Designing a minibinder for a GNAT family acetyltransferase

The surface that the binder covers has a helical part, rich in aromatic and aliphatic side chains, and a neighbouring stretch of strands and loops that mixes hydrophobic and acidic residues. It belongs to a GNAT family acetyltransferase from Eubacteriales, and the binder is a helical protein of 66 residues.

Target sequence: MSVDIRICSSQSDIEAIARLANEIWQEHFTPIIGAGQVAYMVEKFQSVHAIADAVNNQGYRYYMAFENGELIGYCGVQPQQNELFLSKLYLRKDCRGRGISKQLLAEAVAYCKQLGHPSIYLTVNKHNDNTIAIYQRMGFTIDDAVVSDIGNGYVMDDYIMRLLIGKRGK

Starting binder: QLLSFSEVFGELVRMFEEGKSNEEILDFLKEQEVSQEDVYKMREIMRAFGPNNELAKRYQDFFAKQ

Predicted complex (target, then binder):
Amino acid sequence: MSVDIRICSSQSDIEAIARLANEIWQEHFTPIIGAGQVAYMVEKFQSVHAIADAVNNQGYRYYMAFENGELIGYCGVQPQQNELFLSKLYLRKDCRGRGISKQLLAEAVAYCKQLGHPSIYLTVNKHNDNTIAIYQRMGFTIDDAVVSDIGNGYVMDDYIMRLLIGKRGK
Amino acid sequence: QLLSFSEVFGELVRMFEEGKSNEEILDFLKEQEVSQEDVYKMREIMRAFGPNNELAKRYQDFFAKQ
């Protein structure tokens, strides 16, 4: 089965992303925060309105992965001054481990080259070993560590992970 | 009486929506004896849900250095 990847461009595309996002997050987060809280969060953060605003007003681009006409994954990227931010990369649970995330990333790489930016970056909590390992297998490296003291003895520790876009070599 | 993880998370989201100050939110987390690990976990759940909107900008300000 081949996977077809294209750019989110229509209202129906935005609606499809919103539906898949709800499916993914209900599966992942209902055991942790409860179905009601997940539904609330999806409505607040991944509503059609929120995705449309990201695309229309904040410079986001979404790539959509389709198999047999069904949306099975997506990623969101945002051009910044001198780099491309990788905001989201999600696959339906039964579609993981098949190299589809690398195909979505390849579209982001092509876009980064088109923009003339030297790198794609993301942020991840330094304790999220699984996510870090996934991105390392896709060619990202840990570029920086950022520690933020948020108060009352609490800190946030993040890695900046970066994929260099080279013409040849590094 | 301490709240469960899911109850703390729900209250945190509500406090963000209500425009509570960072100080008020931090006081709540401390009062509920929320561990550093659970703060990381709650932030990661919120990060997974965002795209940019008013609520996402608010929690990003709270959890991340600008």
């Amino acid at each position: 089965m081949s996977v077809d990847i294209r750019i989110c461009s229509s209202q129906s595309d935005i609606e499809a992303i919103a539906r898949l996002a709800n499916e993914i997050w209900q599966e992942h987060f209902t055991p942790i925060i409860g179905a009601g809280q997940v539904a609330y969060m999806v409505e607040k953060f991944q509503s059609v309105h929120a995705i449309a605003d990201a695309v229309n007003n904040q410079g986001y681009r979404y790539y959509m992965a389709f198999e047999n006409g069904e949306l099975i994954g997506y990623c969101g990227v945002q051009p910044q001054q001198n780099e491309l931010f990788l905001s989201k990369l999600y696959l339906r649970k039964d579609c993981r481990g098949r190299g589809i995330s690398k195909q979505l990333l390849a579209e982001a790489v092509a876009y980064c080259k088109q923009l003339g930016h030297p790198s794609i970056y993301l942020t991840v909590n330094k304790h999220n070993d699984n996510t870090i390992a996934i991105y390392q297998r896709m060619g990202f490296t840990i570029d920086d560590a950022v520690v933020s003291d948020i108060g009352n003895g609490y800190v946030m520790d993040d890695y900046i992970m970066r994929l260099l876009i080279g013409k040849r070599g590094k | 009486q301490l709240l469960s993880f899911s109850e703390v998370f729900g209250e945190l989201v509500r406090m963000f929506e209500e425009g509570k100050s960072n100080e008020e939110i931090l006081d709540f987390l401390k009062e509920q004896e929320v561990s550093q690990e659970d703060v990381y976990k709650m932030r990661e759940i919120m990060r997974a849900f965002g795209p940019n909107n008013e609520l996402a900008k608010r929690y990003q300000d709270f959890f991340a250095k600008q």

All complexes described here are computer models, and every binding outcome is a prediction from them, not a measurement. Each step makes one or more substitutions in the binder and is compared with the baseline, the best design up to that point.

1. What does I45Y, in the binder's third helix, do to binding? Predicted affinity stays about the same, so the baseline stands. Ile45 lies against the target's Phe29 and Ile33, while tyrosine touches Phe29 and Ile32. Trading one hydrophobic neighbour for another appears to be an even exchange.

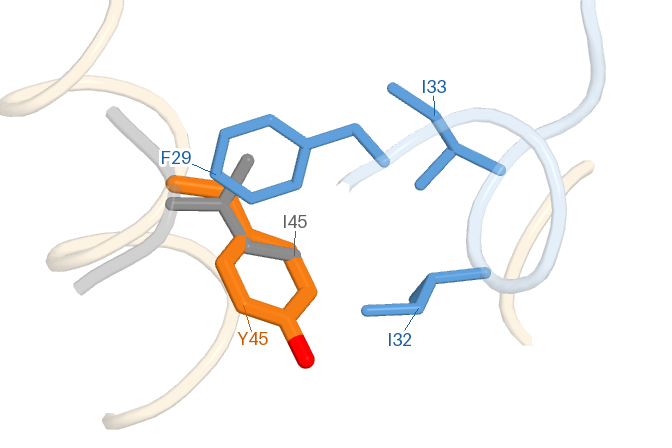
Substitution I45Y beside target Phe29, Ile32 and Ile33, with the old side chain in gray, the new one in orange and the target's residues in blue. The close-ups each come from a single predicted structure, whose polar contacts are dashed; the text follows the consensus of the predictions, so the two can differ.

2. How does the binder respond to N53E, in the loop after the third helix? The modelled interaction is essentially unchanged, and the substitution is dropped. Asn53 only grazes the target's Phe45, and glutamate finds no lasting partner. There seems to be little contact to lose, and the added charge goes unused.

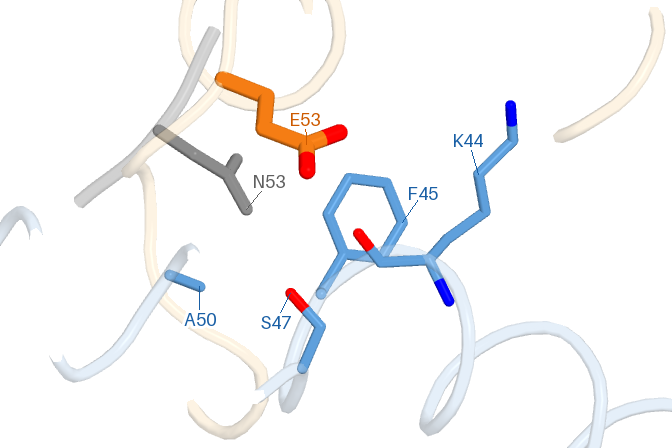
Substitution N53E, with target Lys44, Phe45, Ser47 and Ala50.

3. What follows from P51A, in the same loop? Predicted binding holds level, and the baseline is kept. Pro51 brushes the target's Phe45, Ala50, Ala54 and Lys88, whereas alanine brushes only Ala50. Those faint contacts evidently count for little.

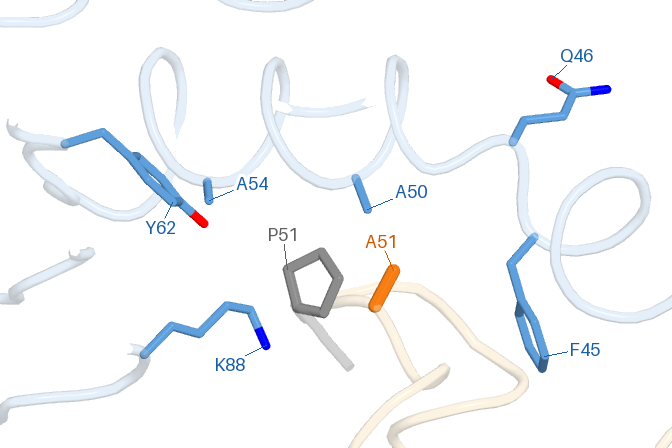
Substitution P51A, with target Phe45, Ala50, Ala54 and Lys88.

4. How does A48I, in the third helix, affect the complex? It makes no appreciable difference to predicted affinity and is not retained. Ala48 meets the target's Phe29, and the larger isoleucine also reaches Trp25. There is room here, but extra hydrophobic contact is apparently not enough to help.

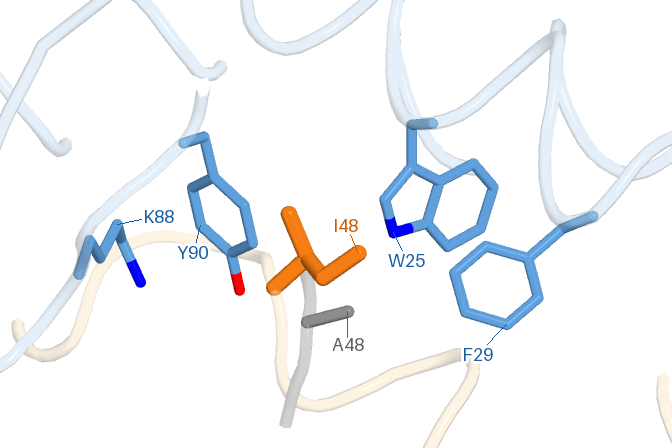
Substitution A48I, with target Trp25, Phe29, Lys88 and Tyr90.

5. What is the effect of F5W, in the first helix? The design is predicted to bind about as tightly as the baseline, which stays. Phenylalanine and tryptophan both rest on the target's Ile32 and Ile33, so the bigger ring seems to do the same job.

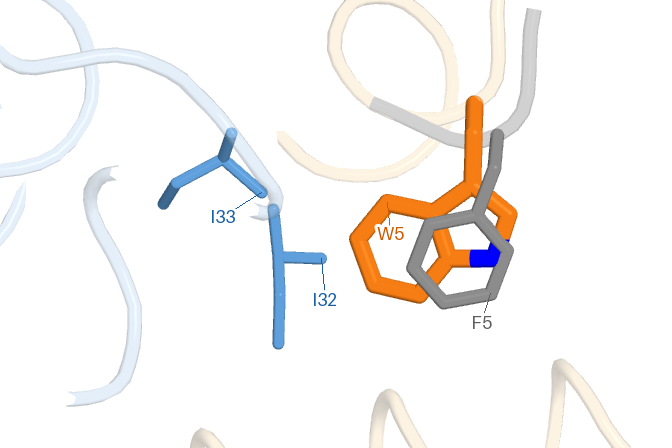
Substitution F5W, with target Ile32 and Ile33.

6. What happens with Q36N, near the start of the third helix? Predicted affinity increases, and this design becomes the baseline. Gln36 touches the target's Tyr154 and Val155 and hydrogen-bonds to the Val155 backbone. Asparagine keeps that bond and the Tyr154 contact with a shorter side chain. Elsewhere, binder Lys30 meets target Tyr154, binder Tyr40 meets Asp157, and binder Phe63 meets Ile150. The shorter amide may let the binder settle closer to this part of the target.

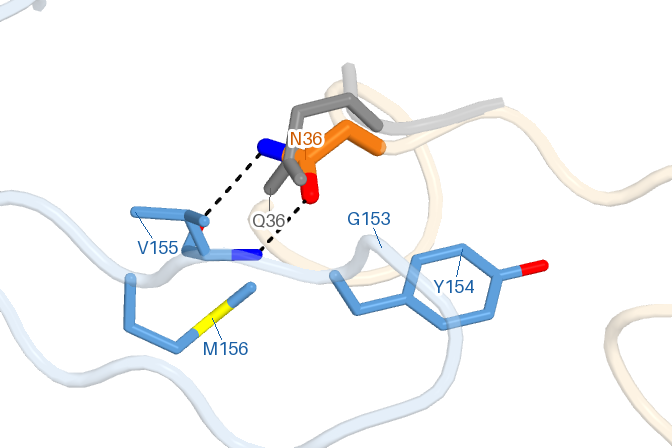
Substitution Q36N, with target Gly153, Tyr154, Val155 and Met156.

7. What does R43M, midway along the third helix, bring? It is predicted to weaken binding, so Arg43 stays. Arginine lies along the target's Met156 and forms a salt bridge with Asp158. Methionine preserves the hydrophobic contact but cannot pair with an acid, a likely reason for the decline. The salt bridge from binder Glu17 to target Lys44 also disappears, as do the contacts of binder Lys30 with the Asn152 backbone and Tyr154.

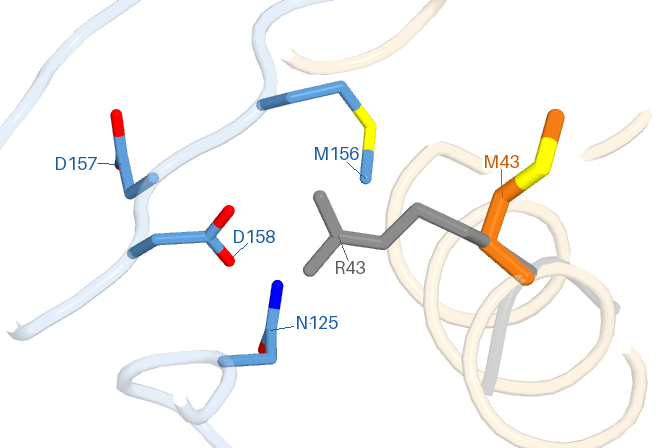
Substitution R43M, with target Asn125, Met156, Asp157 and Asp158.

8. How does the design fare with P51G, in the loop after the third helix? The modelled interaction gets stronger, and Gly51 joins Asn36 in the baseline. Neither proline nor glycine makes more than glancing contact with the target, but the adjacent binder Asn52 gains a hydrogen bond to target Asp53. Alanine brought no gain in step 3, so simply removing proline is probably not the explanation. Glycine's greater backbone freedom may let the loop adopt a more useful shape.

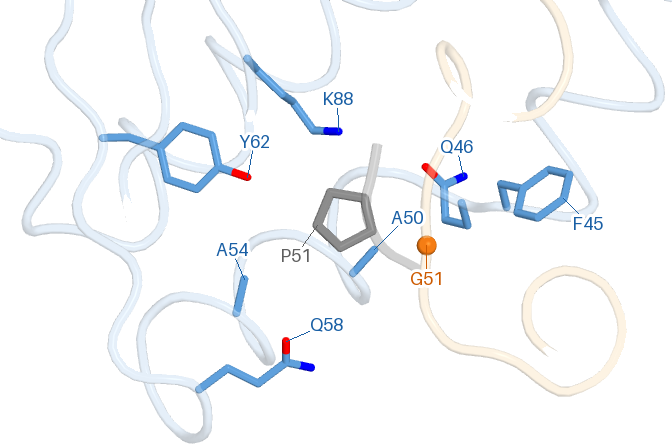
Substitution P51G, with target Phe45, Ala50, Ala54 and Tyr62.

9. What comes of L55F, in the fourth helix? Predicted affinity decreases sharply, and leucine is kept. Both side chains sit against the target's Lys44 and Phe45, so the local contacts do not explain the drop. Farther away, binder Asp27 and Lys30 lose their hydrogen bonds to target Asn152, although binder Asn36 and Arg47 form new ones to Gly153 and Thr123. The rigid ring may nudge the binder into a poorer overall fit.

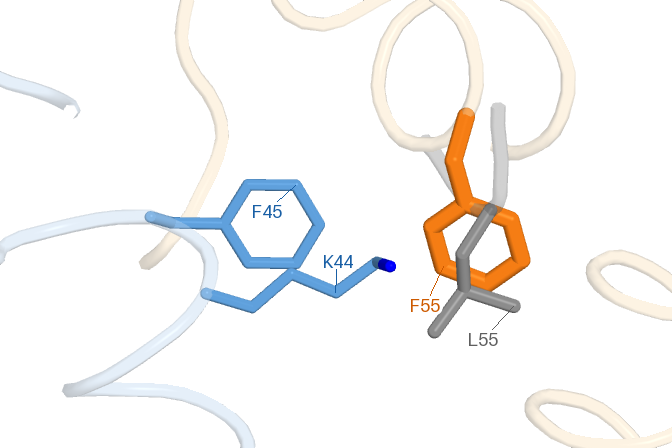
Substitution L55F, with target Lys44 and Phe45.

10. What do S6Q and E17D in the first helix, L26I in the second and V34I in the following loop do together? Predicted binding is much weaker, and the whole set is discarded. Gln6 adds target Ile32 to the Ile33 contact that serine makes. Asp17 keeps glutamate's hydrogen bond to target Tyr40 and salt bridge to Lys44 but no longer lies against Tyr40, while Ile34 keeps valine's backbone bond to Tyr154.

Leu26 spans the target's Ile150, Gly151 and Asn152 and bonds to Asn152 through its backbone, whereas isoleucine merely touches Asn152. Binder Asp27 and Lys30 also lose their bonds to that residue. A looser hold on this target loop is a plausible cause, but no single substitution can be blamed.

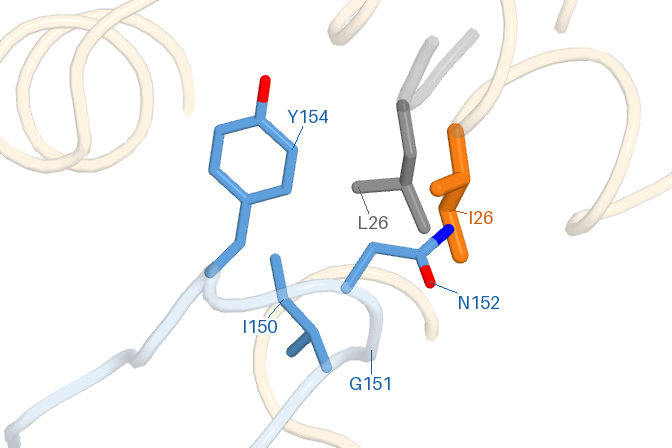
Substitution L26I, with target Ile150, Gly151, Asn152 and Tyr154.

11. What does F5Y change in the first helix? Predicted affinity hardly moves, and the baseline remains. Tyrosine keeps phenylalanine's contact with target Ile32 but loses Ile33. Taken with step 5, this suggests that the position accepts different aromatic rings without a clear preference.

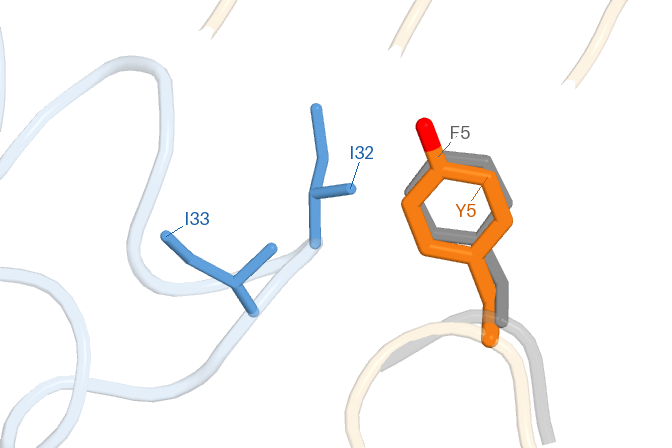
Substitution F5Y, with target Ile32 and Ile33.

12. What results from combining L26A, A48Y, N53F and, at the C terminus, Q66N? The binder is predicted to bind far more weakly, and none is carried forward. Ala26 retains leucine's partners on the target loop, though with much less side chain. Tyr48 adds contacts with target Trp25 and Tyr90, and its backbone bonds to Tyr90 instead of Trp25. Phe53 still touches target Phe45 but lacks the hydrogen bond that asparagine now makes to the Lys44 backbone, and Asn66 loses glutamine's contact with Ile150.

The binder also shifts on the target, and its Lys30 lets go of Asn152 and Tyr154. The combined changes may unseat it, though their individual shares are unknown.

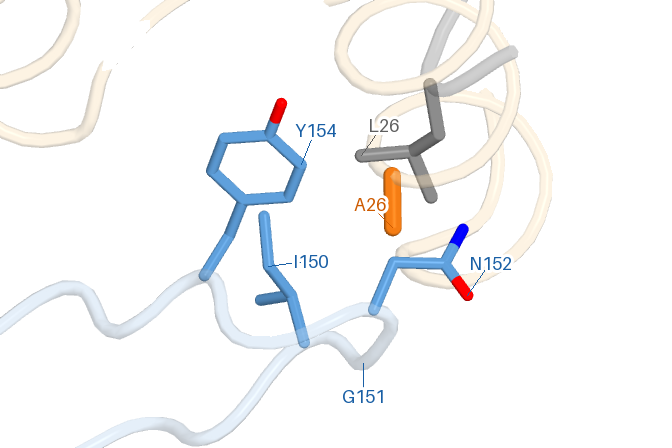
Substitution L26A, with target Ile150, Gly151, Asn152 and Tyr154.

13. What is the joint effect of V13Q in the first helix, Y40K and F49M in the third, and N52Q in the loop beyond? The modelled interaction is about as strong as before, so the baseline is unchanged. Gln13 adds target Tyr40 to valine's Met41 contact. Lys40 gives up tyrosine's contacts with target Asn125 and His127 but forms a salt bridge with Asp157. Met49 keeps target Trp25, Met41 and Phe45 while losing phenylalanine's reach to Phe29, Val38 and Val42. Gln52 trades the hydrogen bond to target Asp53 for one to Tyr60. Gains and losses may cancel, so no substitution here is shown to be neutral alone.

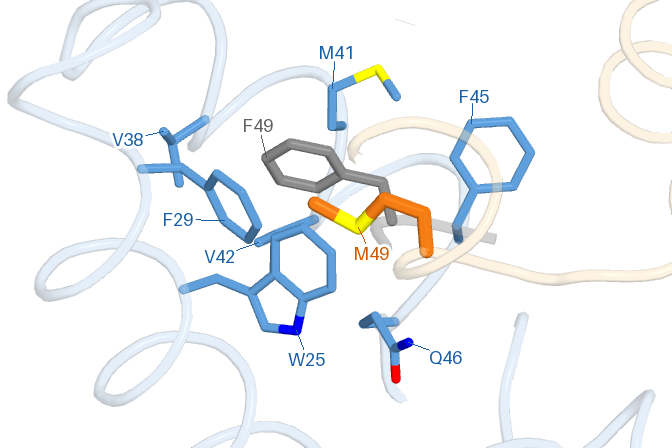
Substitution F49M, with target Trp25, Phe29, Val38, Met41, Val42 and Phe45.

14. How do Y40R, E44D, M46F and A48E, all in the third helix, work out? Together they are predicted to strengthen binding, and all four enter the baseline. Arg40 keeps tyrosine's contacts with target His127 and Met156, hydrogen-bonds to His127 and the Val155 backbone, and forms a salt bridge with Asp157. Binder Glu44 sits close to the like charge of target Asp158, whereas the shorter Asp44 hydrogen-bonds to Asn125.

Met46 only skims the target's Met41, while phenylalanine rests against both Met41 and Phe45. Glu48 retains alanine's contacts with target Trp25 and Phe29, adding a backbone bond to Lys88 and a hydrogen bond to Tyr90. Better charge matching and fuller packing could both contribute, but the credit belongs to the set.

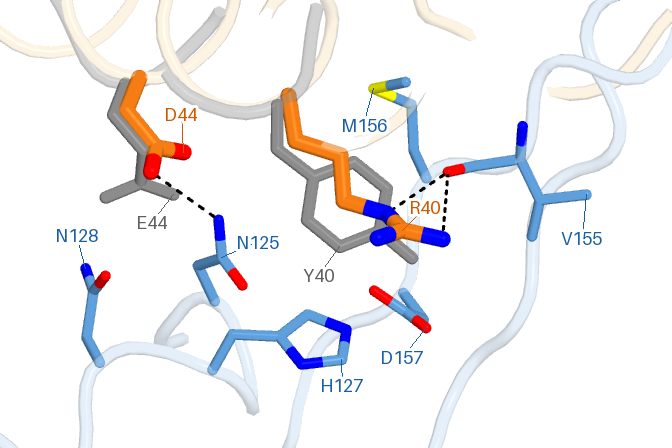
Substitutions Y40R and E44D, with target Asn125, His127, Val155, Met156 and Asp157.

15. What does F63V, in the fourth helix, mean for binding? The modelled interaction gets much weaker, so Phe63 stays. Its ring lies against the target's Met156, whereas valine only just reaches Ser148, Ile150 and Met156. The small side chain probably leaves this hydrophobic patch poorly covered. Binder Phe49 also loses its contact with target Val38.

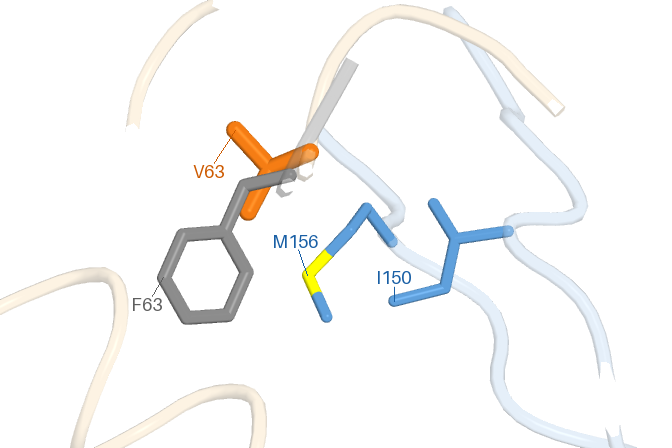
Substitution F63V, with target Ile150 and Met156.

16. What happens when E48V and F49V in the third helix are paired with the loop substitutions N52R and A64L? Predicted affinity decreases greatly, and the baseline is retained. Val48 touches target Trp25 and Phe29 but loses the hydrogen bonds that Glu48 makes to Trp25, Lys88 and Tyr90. Phe49 covers target Trp25, Phe29, Val38, Met41 and Val42, while valine reaches only Trp25 and Phe45. Arg52 turns asparagine's hydrogen bond with target Asp53 into a salt bridge, and Leu64 loses alanine's faint contacts with Ser148 and Ile150.

Binder Phe63 also comes away from target Met156. Lost packing and hydrogen bonds probably outweigh the new salt bridge, though the substitutions are not tested separately.

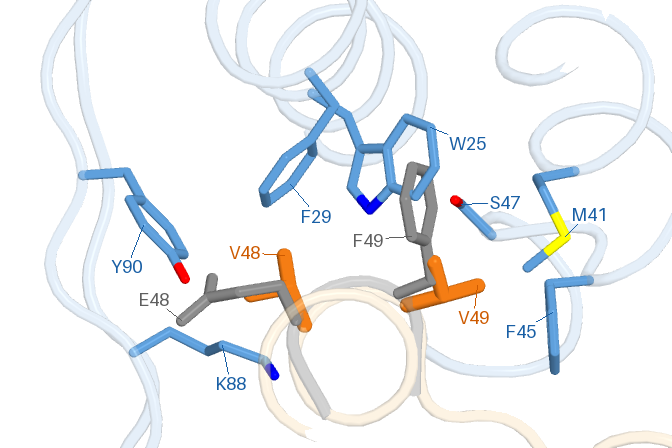
Substitutions F49V and E48V, with target Trp25, Phe29, Met41, Phe45, Lys88 and Tyr90.

The best design overall comes from step 14 and carries Q36N, Y40R, E44D, M46F, A48E and P51G. It is predicted to bind far more tightly than the starting binder, and its interface is modelled with confidence.

Final binder: QLLSFSEVFGELVRMFEEGKSNEEILDFLKEQEVSNEDVRKMRDIFREFGGNNELAKRYQDFFAKQ

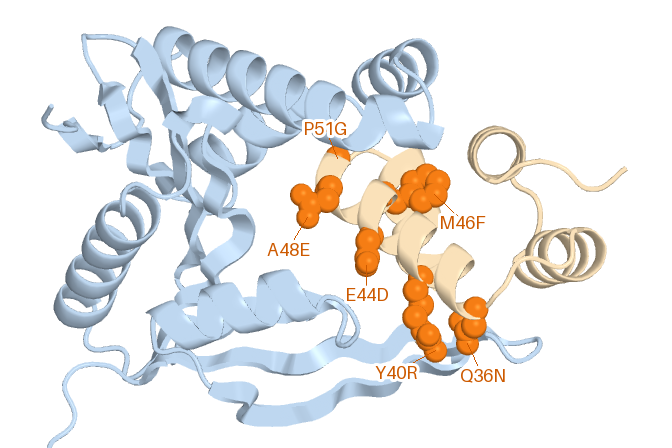
The whole final complex, with the target in pale blue, the binder in pale orange and the side chains that differ from the start as orange spheres.

On the target's helical face, the predictions favor broad hydrophobic coverage of Trp25, Phe29, Ile32, Ile33, Met41 and Phe45. Binder Phe9, Ile45, Phe46, Phe49, Leu55 and Tyr59 supply much of it, along with an aromatic ring at position 5, while binder Glu17 pairs with target Lys44. Extra bulk brings no predicted gain at binder positions 5, 45 or 48, and phenylalanine at 55 is strongly disfavored.

On the strands and loops, the predictions favor a large hydrophobic side chain at binder position 63 against target Met156, a short amide at 36 beside the Val155 backbone, and arginine at 43 facing Asp158. They also favor, as a set with Phe46, arginine at 40 for target Asp157, aspartate at 44 for Asn125 and glutamate at 48 for Tyr90. Glycine is preferred at binder position 51, probably for its flexibility.

The changes to avoid are removing the charge at binder position 43, shrinking position 63 and, on evidence from a combined step only, putting valine at 49. The hold of binder Leu26, Asp27 and Lys30 on the target loop around Asn152 also looks worth protecting, since it loosens in several designs with weaker predicted binding.